Editing a minibinder against an Escherichia coli peptidase C39 domain-containing protein

The starting design was a helical minibinder of 78 residues, modelled with its first two helices against a peptidase C39 domain-containing protein from Escherichia coli. All structures and binding effects here were computed and would need experiments to confirm them.

Target sequence: MSCWEQSCRVQKVMQRDRLGCGVACAAMVSGKPYGVVRQLFVDNGIGARKKRPLATNFSEMQYALALLGIESELKRWSTWDAVEGLGIVAVNNGQGTASRNWHWVVAERHTSFGVVLHDPDFDLPSFSSAPPGVHCHPFSEYQARKSWIRIVPRGSHG

Starting binder: MDEVEKIFADDPDAEDVDNIVFYYLMLKKDYKKAKGWFDKYFGPGGKNEKVRNYEYKDDIASHLEELLKKEEEKLKKQ

Structure prediction before any mutation:
Amino acid sequence: MSCWEQSCRVQKVMQRDRLGCGVACAAMVSGKPYGVVRQLFVDNGIGARKKRPLATNFSEMQYALALLGIESELKRWSTWDAVEGLGIVAVNNGQGTASRNWHWVVAERHTSFGVVLHDPDFDLPSFSSAPPGVHCHPFSEYQARKSWIRIVPRGSHG
Amino acid sequence: MDEVEKIFADDPDAEDVDNIVFYYLMLKKDYKKAKGWFDKYFGPGGKNEKVRNYEYKDDIASHLEELLKKEEEKLKKQ
């Protein structure tokens, strides 16, 4: 595990289903295993689409987070600077086709590297201020949609 | 006014309607409003071309019908 990974708020979870980006993002934010979160989606009818199984919208993602005990806020998108902590962001070109508008990534504000993107469909990291010597997917390839999900910090030892 | 409606209801496209339907269906558990929004835009009388021809509306309809059926069955067991 590299230095930048150890200082992140979440540990990356790769999706294990073709449209499992929502499952993976909820797993990253909750710290629960992918399979546990996947079963929660199935048991609660989240992403229950015959043609696009496990694909979700913003409301389904917030519902999944609530079931995991995580408070979230739906926010209007402005710029990446608005990501001050942890969020789940809908992007247009996160390795999907142009006709797929529901690719989810986790975004976190890093103390050293700007915004870090954890894309569950791509194994290279993205940073708005990249650490030297790290092989990255270009941050500019991620174009956020009109809204995003802010994760509300829980009371913690902090 | 609900936070989801503030973000999505102003001149909604099909994805916006999708989000509003699921907001009422899953977060609010207001199945009457969820069905009302679905029928207005995706139902047989839906007339907005960009919304009426949304390729995923049959998936939404199936999901809505399944959840409404589960809620109806729960009420019968009370």

On binder helix 1, I7 and F8 rested on target L74, with F8 also reaching target F58 and K146. On helix 2, D16 and D18 paired with target K146 and R49, respectively, N19 hydrogen bonded to the backbone of target F58, and F22, M26 and L27 lay along the target's N57 to Y63 stretch. Binder Y56 and D59 met the basic target loop from R49 to R52. This design was the first parent sequence, meaning the best so far, on which each round was built.

In round 1, once D13L and Y23K were made, the binder was predicted to grip far more loosely than the parent sequence. Binder D13, in a loop, had only grazed target K146, as Y23 on helix 2 had target S59. The variant could not be placed reliably, and such light contacts did not explain so large a loss. Both edits were dropped.

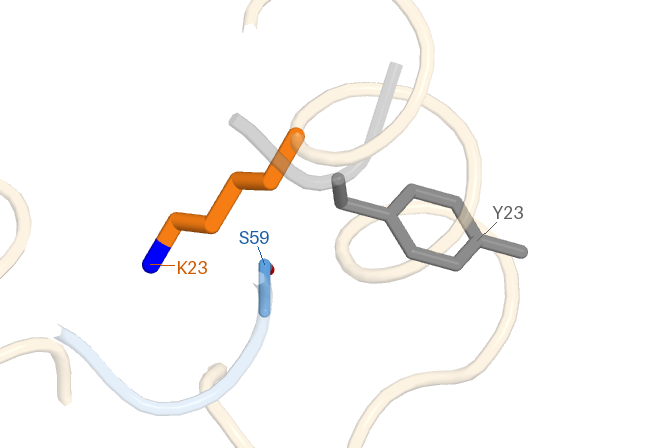
Binder edit Y23K beside target S59, with the old side chain in gray, the new one in orange and the target in blue. Throughout, dashed lines are the polar contacts of just the one model drawn; the description keeps to bonds found in a majority of the models.

In round 2, Y56D and D59Y left predicted binding about unchanged. Binder loop position 56 traded packing and a hydrogen bond with target R52 for salt bridges to R49 and R52. On helix 5, the new Y59 lay against target A48, R49 and E60, while binder D18 lost its bridge to target R49. The gains and losses may have cancelled, and the parent sequence stayed.

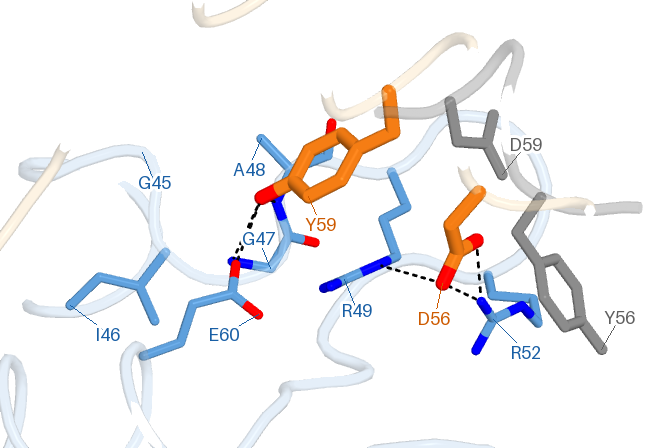
Binder edits Y56D and D59Y with target G45 through R49, R52 and E60.

In round 3, modelled binding after F8R and D13Y moved downward. Binder F8 had sat against target F58, L74 and K146, whereas the arginine found no lasting partner. The binder took a different pose, with Y13 against target R49, R52, A55 and T56. Losing an aromatic anchor was a plausible cause, though the edits were not separated here. Neither was kept.

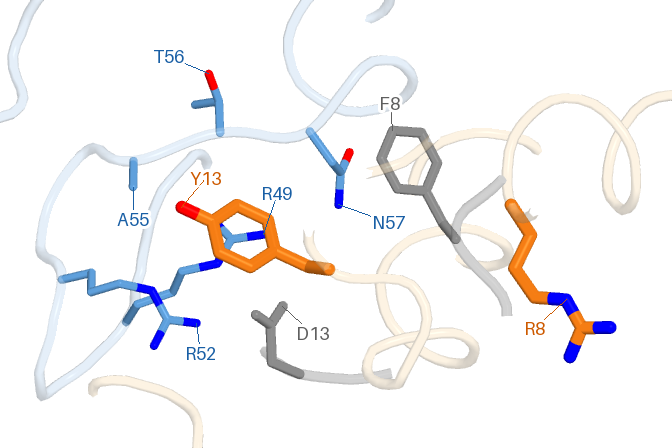
F8R and D13Y, with the old binder laid onto the new pose near target R49, R52 and A55 through N57.

In round 4, with E3I and D13Y in place, the binder was expected to hold the target more tightly. Position 3 on helix 1 only brushed target L74 before and after, Y13 made no persistent contact, and binder E15 lost its salt bridge to target R145. Isoleucine may have suited the greasy surroundings of L74 better than glutamate, but the contacts offered no clear explanation. Both edits entered the parent sequence.

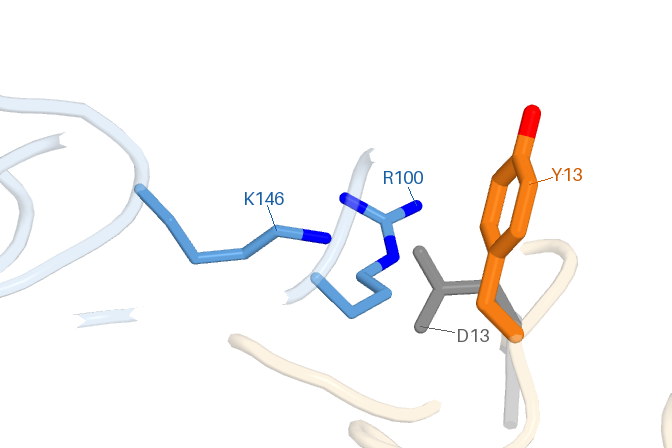
Binder edit D13Y with target R100 and K146.

In round 5, F8H and N19S greatly weakened predicted binding and were discarded. Binder F8 had leaned on target F58 and K146, and N19 had hydrogen bonded to the backbone of target F58 and S59. No dependable pose emerged for the variant. Histidine is more polar than phenylalanine, and serine has less reach than asparagine, so either edit could have undermined the patch around F58.

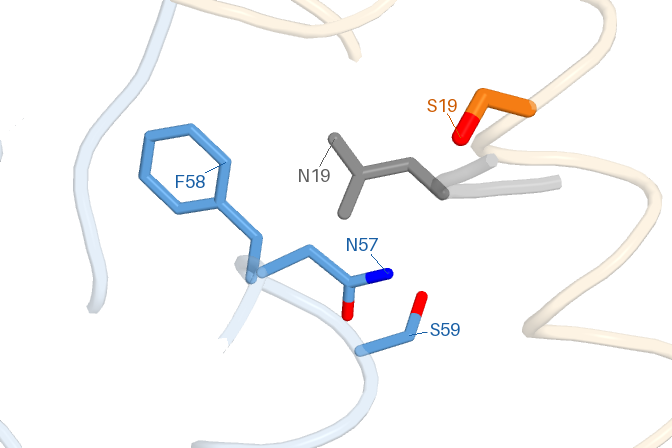
N19S, with the variant laid onto the earlier design's pose beside target N57, F58 and S59.

In round 6, computed binding after I3S alone fell sharply. Binder I3 had made only glancing contact with target L74, yet the serine variant had no convincing placement. Since glutamate had been tolerated here, polarity alone was an unlikely cause; perhaps the small serine supported helix 1 or its packing less well. The parent sequence kept I3.

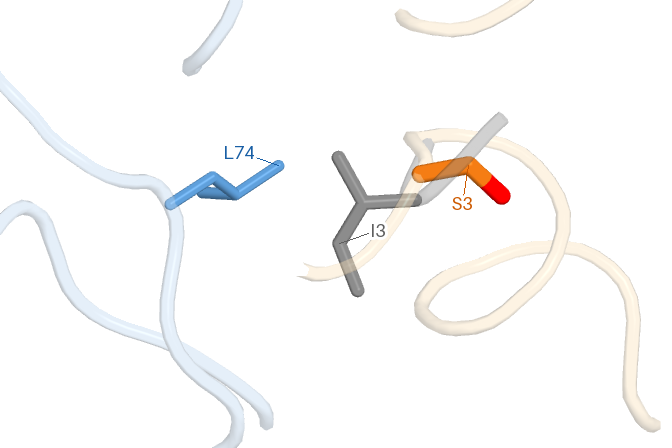
Binder edit I3S next to target L74.

In round 7, once Y56F was made, the modelled grip was about as tight as that of the parent sequence. Removing the hydroxyl cost this binder loop residue its hydrogen bond to target R52, but the ring still lay against R52 and also met R49. That suggested the hydrogen bond was dispensable. With no clear gain, Y56 stayed.

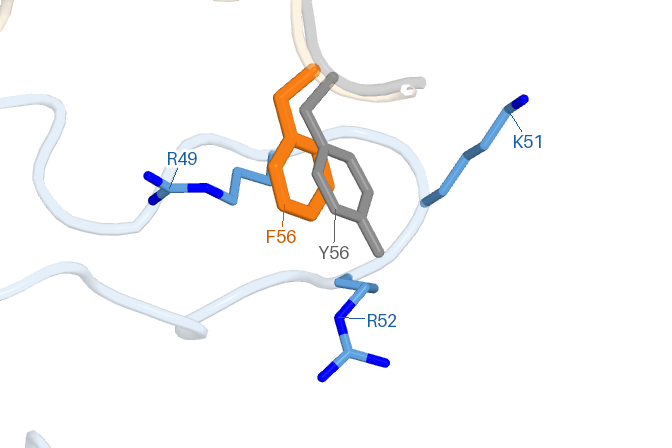
Binder edit Y56F among target R49, K51 and R52.

In round 8, F8I and Y56R weakened predicted binding severely. Binder I8 failed to keep the ring's contacts with target F58 and K146. Binder R56 reached target T56 and W102 but put a positive charge close to target R52. The pose shifted, and binder I7 came off target L74 and S147. Lost packing and charge repulsion could both have contributed, and neither edit was retained.

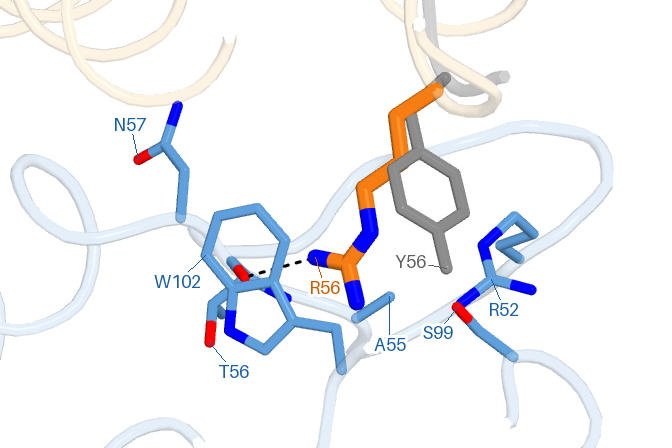
Y56R, with the old binder laid onto the new pose near target R52, T56 and W102.

In round 9, modelled binding after I7L moved downward. Binder I7 had nestled against target L74, R76 and S147. Leucine kept L74 and R76 but missed S147, and a backbone hydrogen bond to target R76 now came from binder position 7 instead of K6. As the two side chains are isomers, this site appeared to read shape as well as hydrophobicity. I7 remained.

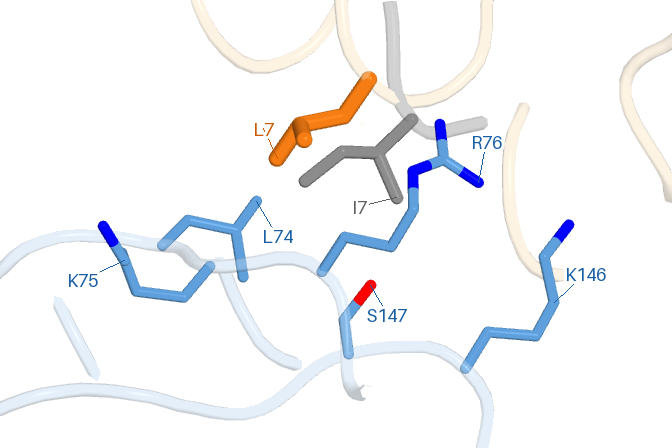
Binder edit I7L with target L74 through R76, K146 and S147.

In round 10, with E15V and D59L, the binder was expected to hold on about as tightly as before. Position 15 on helix 2 touched target R100 either way. Binder L59 stayed against target R49 but gave up the hydrogen bond to the K50 backbone. A new salt bridge from binder D11 to target K146 may have offset that and other losses. The parent sequence was unchanged.

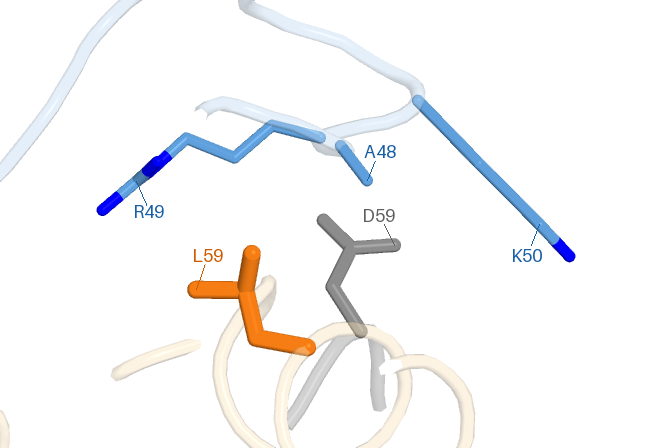
Binder edit D59L beside target A48, R49 and K50.

In round 11, D2E strengthened predicted binding and was carried forward. Neither acid made lasting contact with the target from this loop at the binder's N terminus, so the interface did not explain the gain. Glutamate's greater helix preference might have helped the adjoining helix 1.

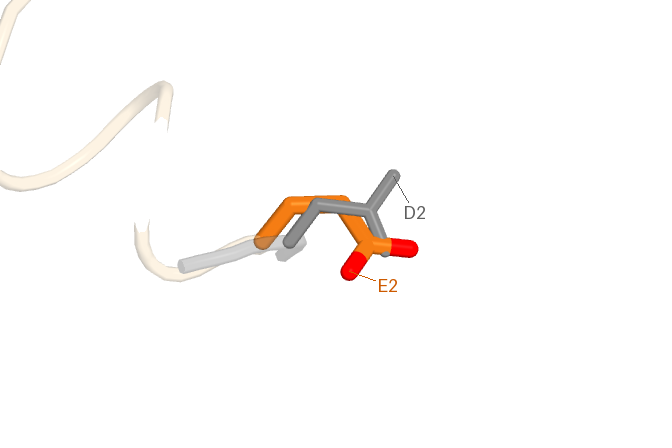
Binder edit D2E, with no target residue close enough to draw.

In round 12, computed binding after F22N and K29V dropped steeply, and both were set aside. Binder F22 had covered target N57 and E60 from helix 2, while loop residue K29 had only skimmed target Y63. The variant gave no trustworthy pose. Replacing a broad ring with a small amide seemed the likelier cause, although it was not tested alone.

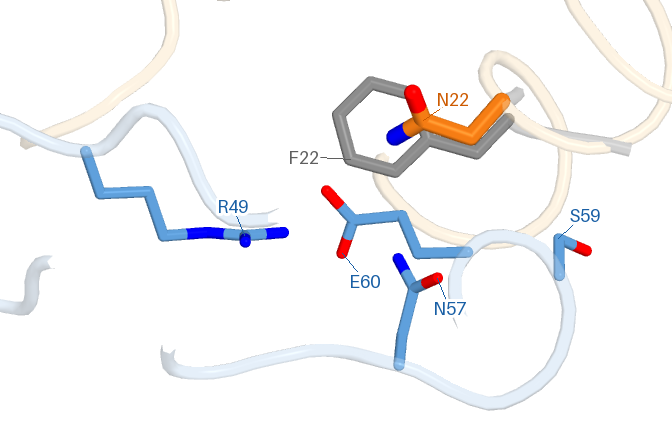
Binder edit F22N with target R49, N57, S59 and E60.

In round 13, once Y13D and S62E were made, the predicted grip tightened. Binder Y13, by then resting on target R100, reverted to aspartate and formed a salt bridge with target K146. On helix 5, E62 bridged to target K50 where serine had had no regular partner. Both acids complemented target lysines, a plausible source of the gain, and the pair joined the parent sequence.

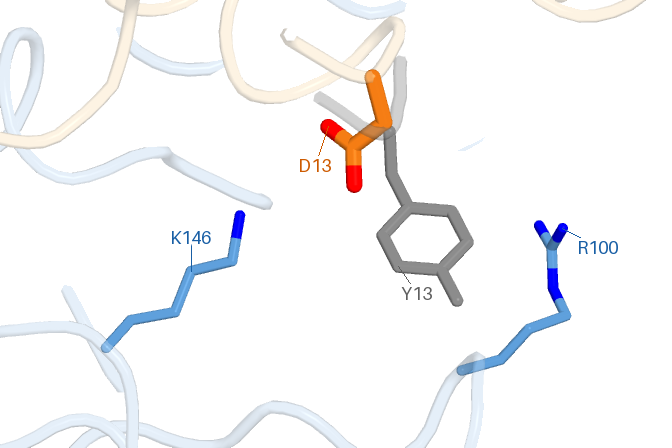
Binder edit Y13D with target R100 and K146.

In round 14, D16S and L27F greatly weakened modelled binding. On helix 2, serine abolished the salt bridge from binder D16 to target K146, while F27 lay against target Q62 and Y63 as leucine had. The missing charge pair was the more obvious suspect, but the bulkier ring could not be excluded. Neither edit went forward.

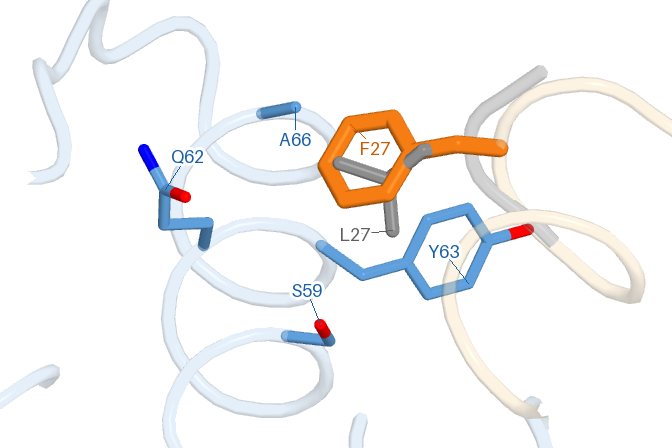
Binder edit L27F with target S59, Q62, Y63 and A66.

In round 15, predicted binding after P44K and E65K moved upward, giving a new parent sequence. Neither binder position, in a loop and on helix 5 respectively, engaged the target consistently before or after. Elsewhere, binder E15 gained a salt bridge to target R52, and binder Y56 and D59 picked up target K51, while binder D13 lost its bridge to target K146. The benefit was presumably indirect.

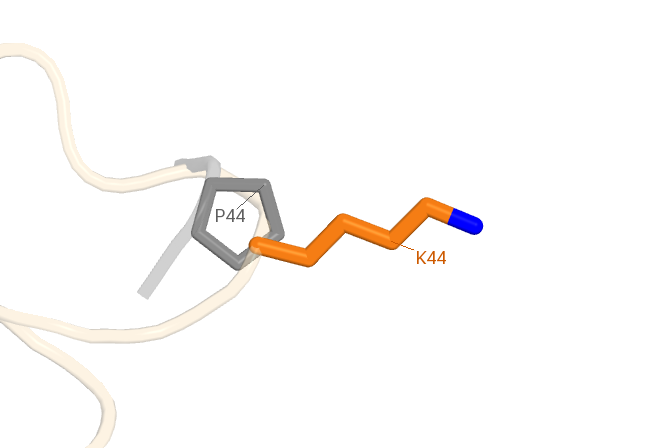
Binder edit P44K, with no target residue near enough to show.

In round 16, with D16H and F22L, the binder was expected to grip far more loosely. Histidine lost the salt bridge to target K146, and leucine retained only target E60 where binder F22 had also covered S59 and Y63. This fitted a need for the acid at 16, the ring at 22, or both. The parent sequence stood.

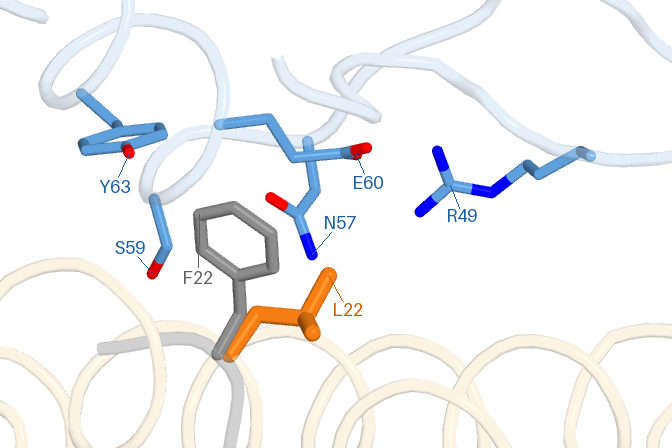
Binder edit F22L among target R49, N57, S59, E60 and Y63.

In round 17, I7T weakened computed binding by a wide margin and was rejected. Where binder I7 had fitted against target L74, R76 and S147, threonine merely grazed R76. The pose shifted, and binder I3 and V4 left target L74. Threonine branches like isoleucine but is smaller and polar, which probably left helix 1 poorly seated.

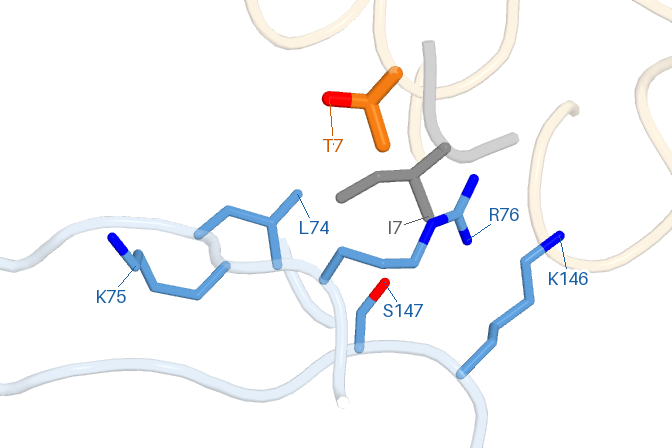
Binder edit I7T with target L74 through R76, K146 and S147.

The best design overall came from round 15 and carried D2E, E3I, P44K, S62E and E65K, with position 13 back at its original aspartate. It was predicted to bind far better than the start, with a confidently modelled interface.

Final binder: MEIVEKIFADDPDAEDVDNIVFYYLMLKKDYKKAKGWFDKYFGKGGKNEKVRNYEYKDDIAEHLKELLKKEEEKLKKQ

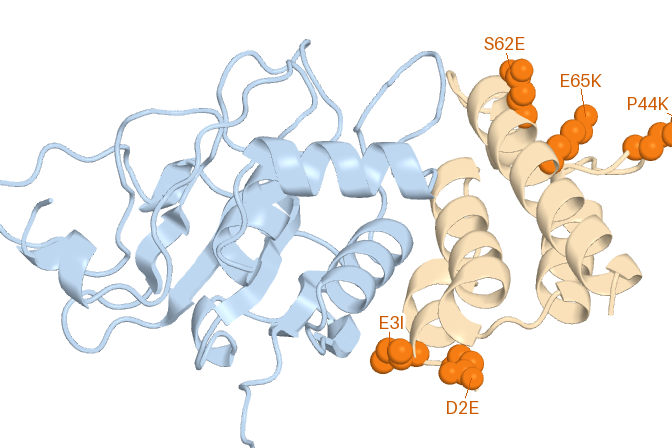
The whole final complex, with the target in pale blue, the binder in pale orange and side chains that differ from the start as orange spheres.

The predictions favored a hydrophobic face on binder helix 1, with I3, V4 and I7 around target L74 and an aromatic F8 against target F58 and K146. Single edits gave the clearest support for isoleucine at 3 and 7. On helix 2, the favored set was an acidic D16 for target K146, the N19 amide for the backbone of target F58 and S59, and a broad F22 ring over target S59, E60 and Y63, though that evidence came from paired edits.

Along the target's basic R49 to R52 loop, the predictions favored acidic binder partners such as E15, D18 and E62, with latitude at binder positions 56 and 59. They argued against small polar residues at 3 or 7, even leucine at 7, and, less certainly, against giving up the rings at 8 and 22, the acid at 16 or the amide at 19, or placing a positive charge beside target R52.